# Nanobody replacements at the surface of adenosylcobinamide kinase

The nanobody covers a patch of adenosylcobinamide kinase, from an uncultured Clostridium species, where strands, helices and connecting loops meet. This surface mixes aliphatic and aromatic side chains with charged groups.

Target sequence: MILITGGAFQGKRTYAMEHFQLTADDFVNGADCAEADLFQAKAVTDFQEYVRRVLKEGGDASTLAETLYTENPDILVITNELGSGVIPADPFDRQWREASGRAACDLAKYAVEVYRVVCGIGTVIKE

Starting nanobody sequence: DVQLQASGGGSVQAGGSLRLSCVASQNGFFFSIGGWYRQVPGSQRERVALIFWGVYTLAGSVEGRFTISRDNAKNSIYLQMNNLKPEDSAVYYCRASKPGDYWGQGTQVTVSS

Predicted starting complex, target first:
């Protein structure tokens, strides 16, 4: 597992494509992918949106990272950092922010490398 | 459970070459994420090379001197080390990511001046 994190619009997907020679067809999108596609994909973008979908369906987000690693240990995961700035007023958005942060921490435990991308520049923060 | 067997270490003069091999015990084992790491006693283990879906990334200190390759038919990855330097002396470990994190037992590389 490879994890790529950073703020929205920092060029995470472009960095992943260039650094790991991925194409657009290698990605599924967390916002709309089927679970079966997630478990077979080379890469997923917007994983925080997959967390959001699980929460909206009343599911348990606390096991998502372990399940993904068990089913697809070779996946590259791209997720947004949701924890910077103002705390959301909406209770669901607070739950989503916390759940996404916990999922990213769990993914980071499984990942062989973790990258943070800022302004299109990737930094290895775990190897 | 998968076991990784690393081999091909030894002693060589500076400027020489060695080829390390890592064999997985499981038939049909696919090295999708894996690599080579090295450790000098008393230091942290450092990455030498990473494989991700057939894309190879080398550490800057070995770029242009080392080559990583994979043979999935033989359940194996390799590290070709050319123009070896005394600072390359270490125990070399192979790694594979599957459900779990698998490490070889290591193979000693010693480069004398």
């Amino acid at each position: 597992m490879i994890l790529i994190t950073g703020g929205a619009f920092q060029g995470k997907r472009t960095y992943a494509m260039e650094h790991f020679q991925l194409t657009a067809d290698d990605f599924v999108n967390g916002a709309d992918c089927a679970e079966a596609d997630l478990f077979q994909a080379k890469a997923v973008t917007d994983f925080q949106e997959y967390v959001r979908r699980v929460l909206k369906e009343g599911g348990d987000a606390s096991t998502l990272a372990e399940t993904l690693y068990t089913e697809n240990p070779d996946i590259l995961v791209i997720t947004n950092e949701l924890g910077s700035g103002v705390i959301p007023a909406d209770p669901f958005d607070r739950q989503w922010r916390e759940a996404s942060g916990r999922a990213a921490c769990d993914l980071a435990k499984y990942a062989v490398e973790v990258y943070r991308v800022v302004c299109g520049i990737g930094t290895v923060i775990k190897e | 459970d998968v076991q990784l067997q690393a081999s091909g270490g030894g002693s060589v003069q500076a400027g020489g070459s060695l080829r390390l091999s890592c064999v997985a015990s499981q038939n049909g084992f696919f090295f999708s994420i894996g690599g080579w790491y090295r450790q000098v006693p008393g230091s942290q283990r450092e990455r030498v090379a990473l494989i991700f879906w057939g894309v190879y990334t080398l550490a800057g200190s070995v770029e242009g001197r080392f080559t990583i390759s994979r043979d999935n038919a033989k359940n194996s990855i390799y590290l070709q080390m050319n123009n070896l330097k005394p600072e390359d002396s270490a125990v070399y470990y192979c790694r594979a990511s599957k459900p779990g994190d698998y490490w070889g037992q290591g193979t000693q590389v010693t480069v004398s001046s």

Numbering is sequential along each chain and follows no antibody scheme. All structures and outcomes here are computed predictions, and none has been checked by experiment.

In the starting model, the binder's CDR2 lays Phe52 against target Ile2, Phe20, Leu22 and Leu76. CDR1 meets target Asp74 and Val112, CDR3 reaches target Tyr69 and Pro73, and framework Arg47 forms a salt bridge with target Glu113. Each mutant is built on and compared with the current lead, meaning the best design so far, initially the starting nanobody.

## G100E

If G100E is introduced into the binder, binding is predicted to weaken. Gly100 in CDR3 makes a backbone hydrogen bond to target Tyr69, whereas the glutamate mutant cannot be placed reliably. The loop may need glycine's flexibility or small size here, and the replacement is dropped.

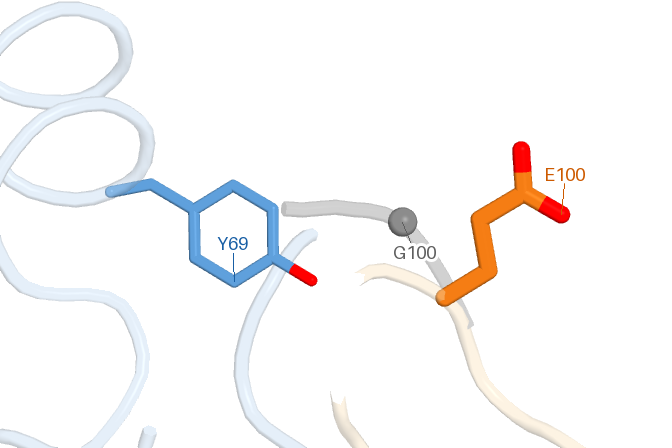
G100E beside target Tyr69, with the old side chain in gray, the new one in orange and the target's residues in blue. Throughout, dashed lines are the polar contacts of just the one model drawn; the description keeps to bonds found in a majority of the models.

## L50I

If L50I is introduced, the predicted verdict for binding is impairment. Leu50 in CDR2 rests against target Glu113, and with isoleucine the binding geometry becomes uncertain. The two side chains are similarly hydrophobic, so branching closer to the backbone may be the difficulty. Leucine stays.

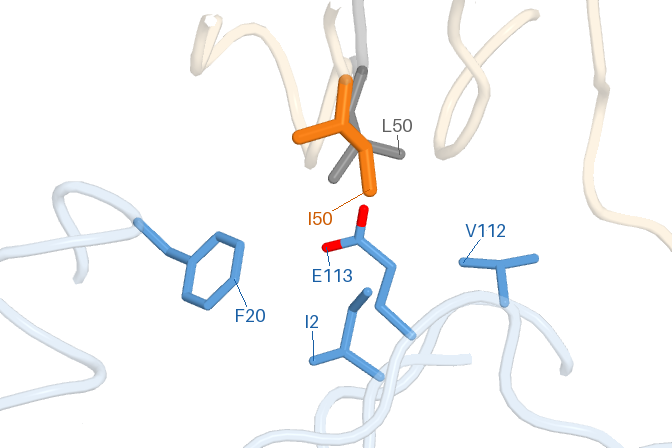
L50I with target Ile2, Phe20, Val112 and Glu113.

## K98R

Relative to the current lead, K98R is likely neutral for binding. Lys98 in CDR3 hydrogen-bonds through its backbone to target Tyr69, while arginine instead forms a salt bridge with target Asp74. One polar interaction appears to offset the other, and the replacement is not kept.

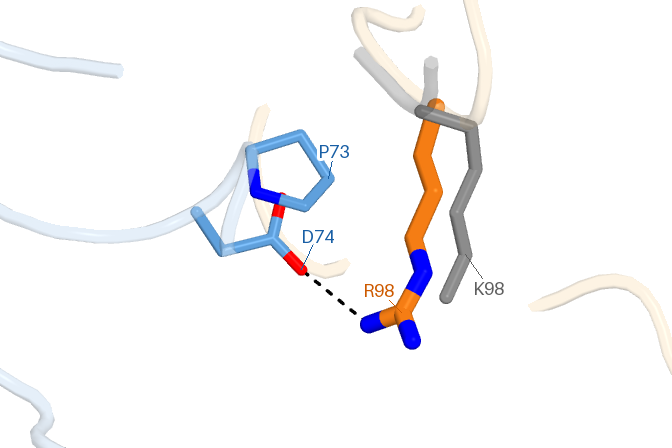
K98R near target Pro73 and Asp74.

## K98N

Here is the call for K98N: predicted binding is flat. Asparagine gives up the backbone hydrogen bond to target Tyr69 and only grazes target Pro73 and Asp74. This suggests that neither that bond nor the positive charge contributes much on balance. The current lead retains lysine.

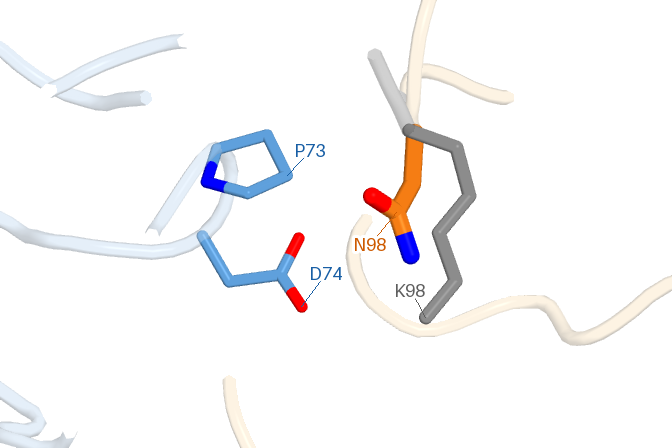
K98N near target Pro73 and Asp74.

## W53D/R95W

With W53D/R95W in the binder, binding is expected to weaken. Trp53 in CDR2 lies against target Lys42 and Asp74 and hydrogen-bonds to the latter's backbone, while Arg95 in CDR3 contacts target Val112. The mutant has no dependable bound arrangement and is discarded. Aspartate may be repelled by target Asp74, or the new tryptophan may be too bulky, but the two effects cannot be separated.

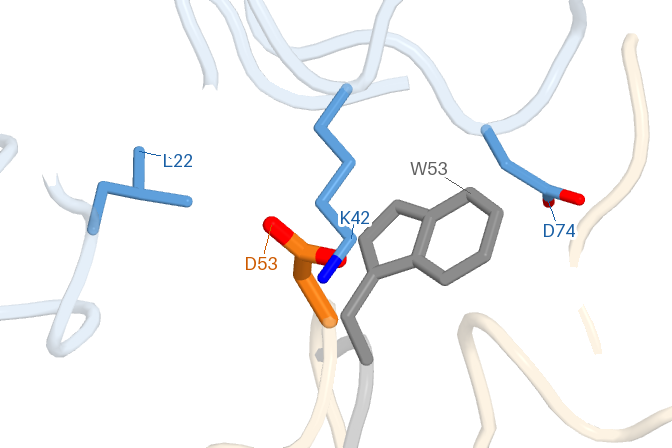
W53D, with the mutant laid onto the earlier design's pose, beside target Leu22, Lys42 and Asp74.

## I33Y/F52P

For I33Y/F52P, the computed verdict is impaired binding. Ile33 in CDR1 touches target Met1, Asp74 and Val112, and binder Phe52 covers the hydrophobic cluster around target Ile2 and Phe20. The model cannot settle the mutant on the target. Proline removes the aromatic ring and constrains the backbone, while tyrosine adds bulk, so either could be responsible. Neither is kept.

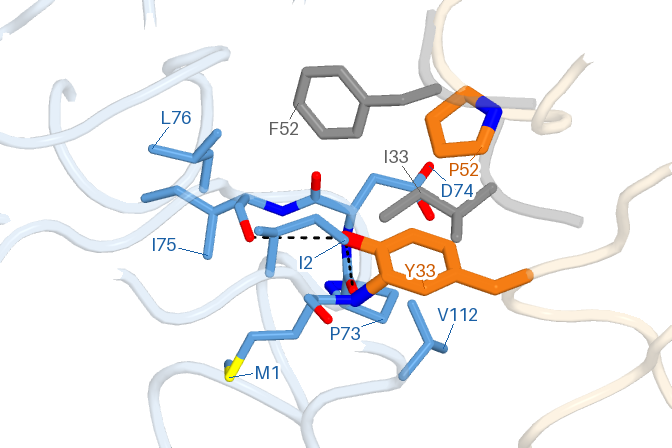
I33Y/F52P among target residues including Met1, Ile2, Asp74, Leu76 and Val112.

## I33V/F52I

I33V/F52I is likely detrimental to binding compared with the current lead. Both positions stay hydrophobic, yet the packing of binder Ile33 near target Val112 and of binder Phe52 near target Phe20 gives way to an uncertain placement. Smaller side chains may fill one or both sites less well. The current lead stands.

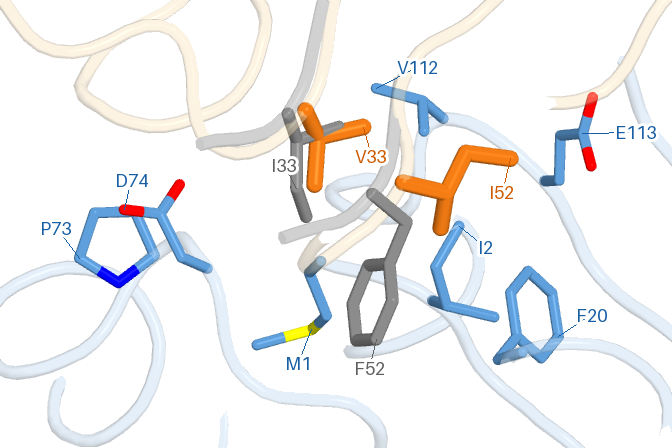
I33V/F52I, superimposed on the earlier design's pose, with target residues including Ile2, Phe20, Asp74 and Val112.

## V55P/S97K

The call for V55P/S97K is that predicted binding is down. Val55 in CDR2 sits against target Phe20 and Gln21, while Ser97 in CDR3 only skims target Met1, Tyr69, Pro73, Asp74 and Val112. No trustworthy contacts emerge for the mutant, which is set aside. Proline could distort CDR2, or lysine could bring charge into a poorly suited space.

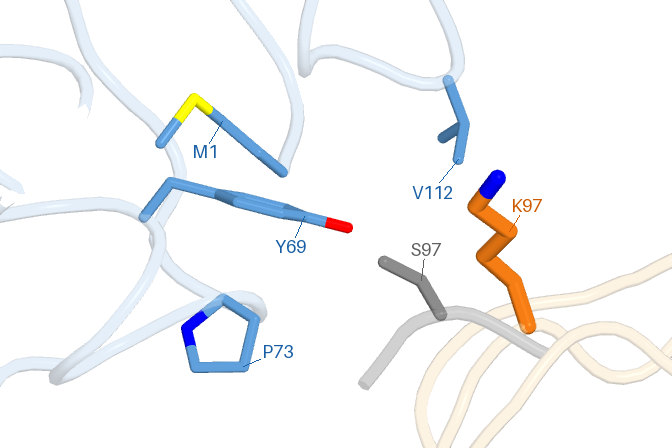
S97K with target Met1, Tyr69, Pro73 and Val112.

## W53Q/T57I

If W53Q/T57I is introduced into the binder, binding is predicted to improve greatly. Trp53 hydrogen-bonds to the backbone of target Asp74, whereas Gln53 bonds to the backbones of both target Lys42 and Asp74 and still leans on Lys42. Further along CDR2, Thr57 hardly reaches target His19, but Ile57 packs against His19 and Phe20.

Glutamine's amide can both donate and accept hydrogen bonds, which plausibly suits exposed loop backbone, and isoleucine offers nonpolar surface to the rings on the target helix. Neither replacement is tested alone, so the gain belongs to the pair. It comes despite lost packing between binder Ile33 and target Met1, binder Arg47 and target Glu113, and binder Phe52 and target Leu22. This mutant becomes the current lead.

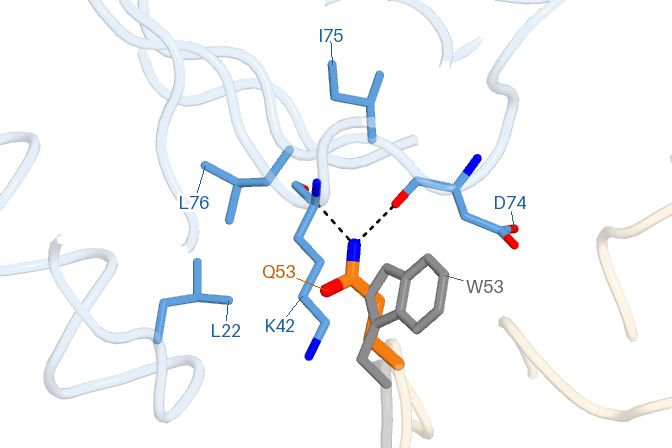
W53Q with target Leu22, Lys42, Asp74, Ile75 and Leu76.

## S32Y/F52V

If S32Y/F52V is introduced, the expected verdict for binding is severe impairment. In the current lead, Ser32 in CDR1 hydrogen-bonds to target Asp74, and Phe52 covers target Ile2, Phe20 and Leu76. The mutant finds no convincing position. Tyrosine may be too long to reproduce serine's bond, and valine too short to span the cluster. Both replacements are dropped.

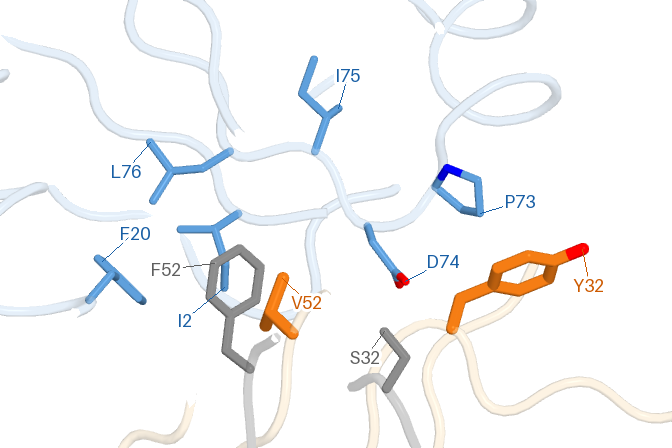
S32Y/F52V with target residues including Ile2, Phe20, Asp74 and Leu76.

## P99K

Against the current lead, P99K is likely neutral for binding. Pro99 in CDR3 has no persistent target contact in this design, whereas lysine hydrogen-bonds to the backbone of target Thr70 and rests on target Pro73. The added contacts do not explain the unchanged outcome, though restraining a flexible side chain may offset them. Proline stays.

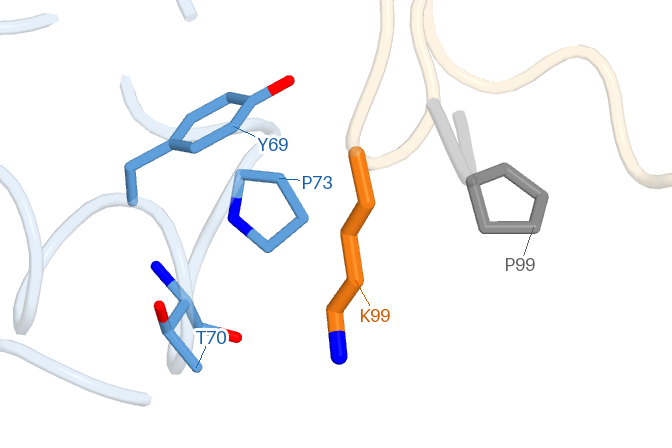
P99K beside target Tyr69, Thr70 and Pro73.

## I57V/R95N

Here is the call for I57V/R95N: predicted binding is sharply down. Binder Ile57 contacts target His19 and Phe20, and binder Arg95 contacts target Val112. With both shortened, the complex is no longer modelled with confidence. Lost reach at either site could account for this, and the pair is rejected.

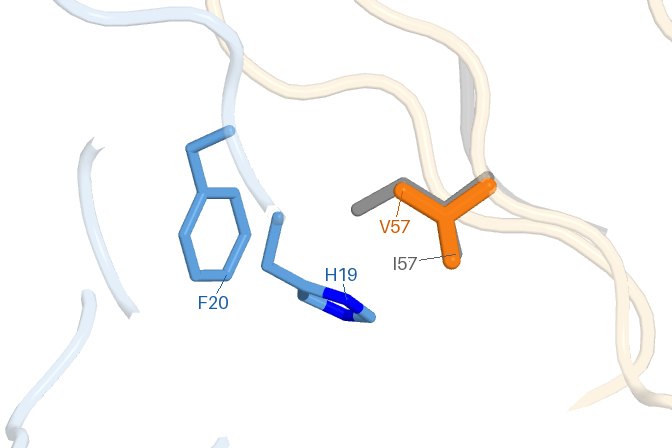
I57V beside target His19 and Phe20.

## I33R/F52L

Introducing I33R/F52L is predicted to weaken binding greatly. Binder Ile33 lies against target Asp74 and Val112, and binder Phe52 against the hydrophobic cluster, but the mutant's placement is unresolved. Although arginine could in principle pair with the aspartate, it may fit poorly beside the valine, and leucine lacks phenylalanine's broad face. Neither is carried forward.

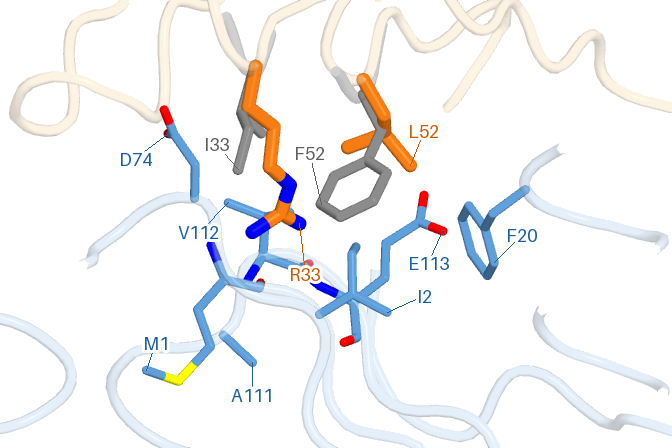
I33R/F52L, overlaid on the earlier design's pose, with target residues including Ile2, Phe20, Asp74 and Val112.

## K98H

With K98H, the computed verdict for binding is no change. Lys98 only brushes target Pro73 and Asp74 in the current lead, and histidine gains a hydrogen bond to Asp74. As with arginine and asparagine, the particular polar contact seems to matter little. Lysine remains.

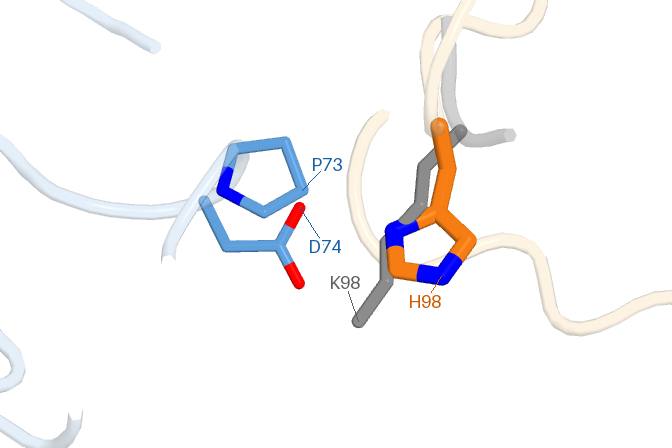
K98H near target Pro73 and Asp74.

## L50W/R95K

L50W/R95K is likely very detrimental to binding relative to the current lead. Binder Leu50 lightly touches target Ile2, Phe20 and Glu113, and binder Arg95 rests on target Val112. The mutant yields no reliable complex and is discarded. Light contact need not mean there is room for tryptophan, although the change to lysine may also contribute.

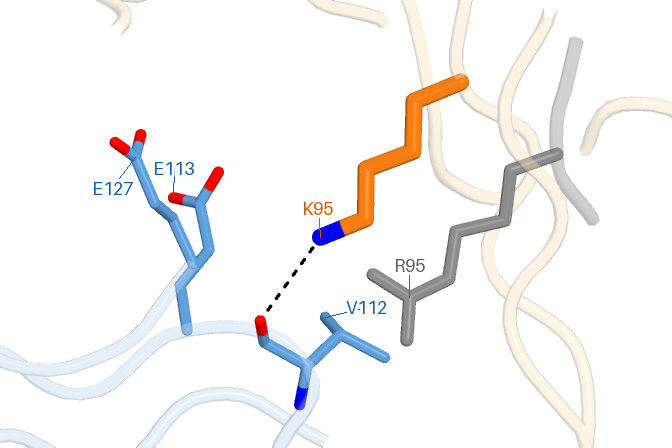
R95K with target Val112, Glu113 and Glu127.

## F52M

The call for F52M is that predicted binding falls steeply. The ring of binder Phe52 sits against target Ile2, Phe20 and Leu76, and methionine leaves the binder without a well-defined docking position. This replacement isolates position 52 and suggests that a flexible hydrophobic chain cannot stand in for the rigid, flat ring. Phenylalanine is retained.

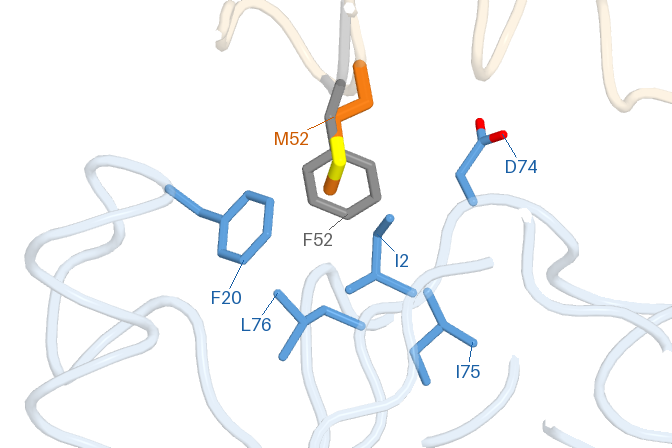
F52M with target Ile2, Phe20, Asp74, Ile75 and Leu76.

## S97Y

If S97Y is introduced into the binder, binding is predicted to improve. Ser97 makes only glancing contact with target Tyr69 and Val112. Tyrosine packs against target Tyr110, Ala111 and Val112 and hydrogen-bonds to the backbones of Tyr110 and Ala111. Its ring probably fills space that serine leaves open while still offering a hydroxyl group. Elsewhere, binder Phe52 gains contact with target Met1, and binder Arg95 loses its packing against target Val112. The replacement is kept.

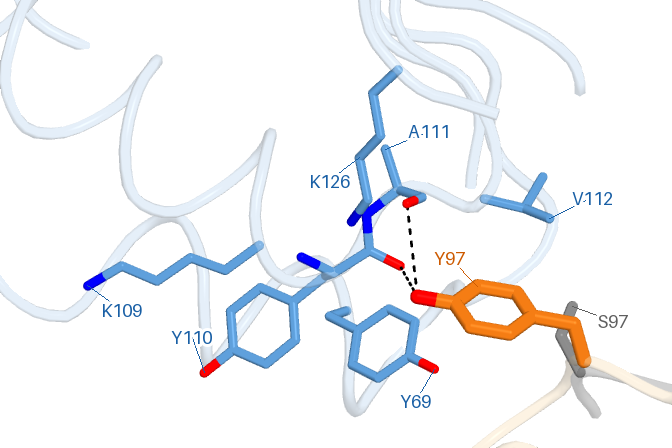
S97Y with target residues including Tyr69, Tyr110, Ala111 and Val112.

## W53Q/T57I/S97Y

The best design overall carries W53Q/T57I/S97Y. Its predicted binding is far better than that of the starting nanobody, and its interface is modelled with confidence.

Final nanobody sequence: DVQLQASGGGSVQAGGSLRLSCVASQNGFFFSIGGWYRQVPGSQRERVALIFQGVYILAGSVEGRFTISRDNAKNSIYLQMNNLKPEDSAVYYCRAYKPGDYWGQGTQVTVSS

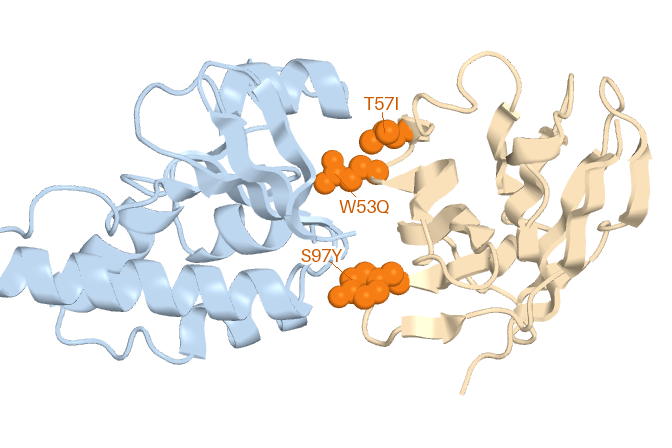
The whole final complex, with the target in pale blue, the binder in pale orange and the side chains of W53Q/T57I/S97Y as orange spheres.

## What this target wants from a binder

The predictions favor close hydrophobic packing flanked by hydrogen bonds to the target's backbone. In CDR2, that means Phe52 over target Ile2, Phe20 and Leu76, with Val55 and Ile57 extending nonpolar cover around target Phe20, and the amide of Gln53 bonding to the backbone at target Lys42 and Asp74. Gln53 and Ile57 are supported as a pair. In CDR3, the models favor Tyr97, which combines aromatic packing with backbone hydrogen bonds at target Tyr110 and Ala111.

Around these, the modelled interface retains binder Ser32 and Ile33 against target Asp74, and the salt bridge from binder Arg47 to target Glu113. Binder position 98 accepts every polar side chain tried and position 99 accepts lysine, but new contacts there bring no predicted gain.

The predictions argue most directly against methionine at binder position 52, isoleucine at 50 and glutamate at 100, each unfavorable alone. Every other mutant lacking Phe52 also fares worse. So do those that alter binder Ser32, Ile33, Val55 or Arg95, but these positions change only alongside another replacement, so keeping them is a precaution and their individual importance remains unresolved.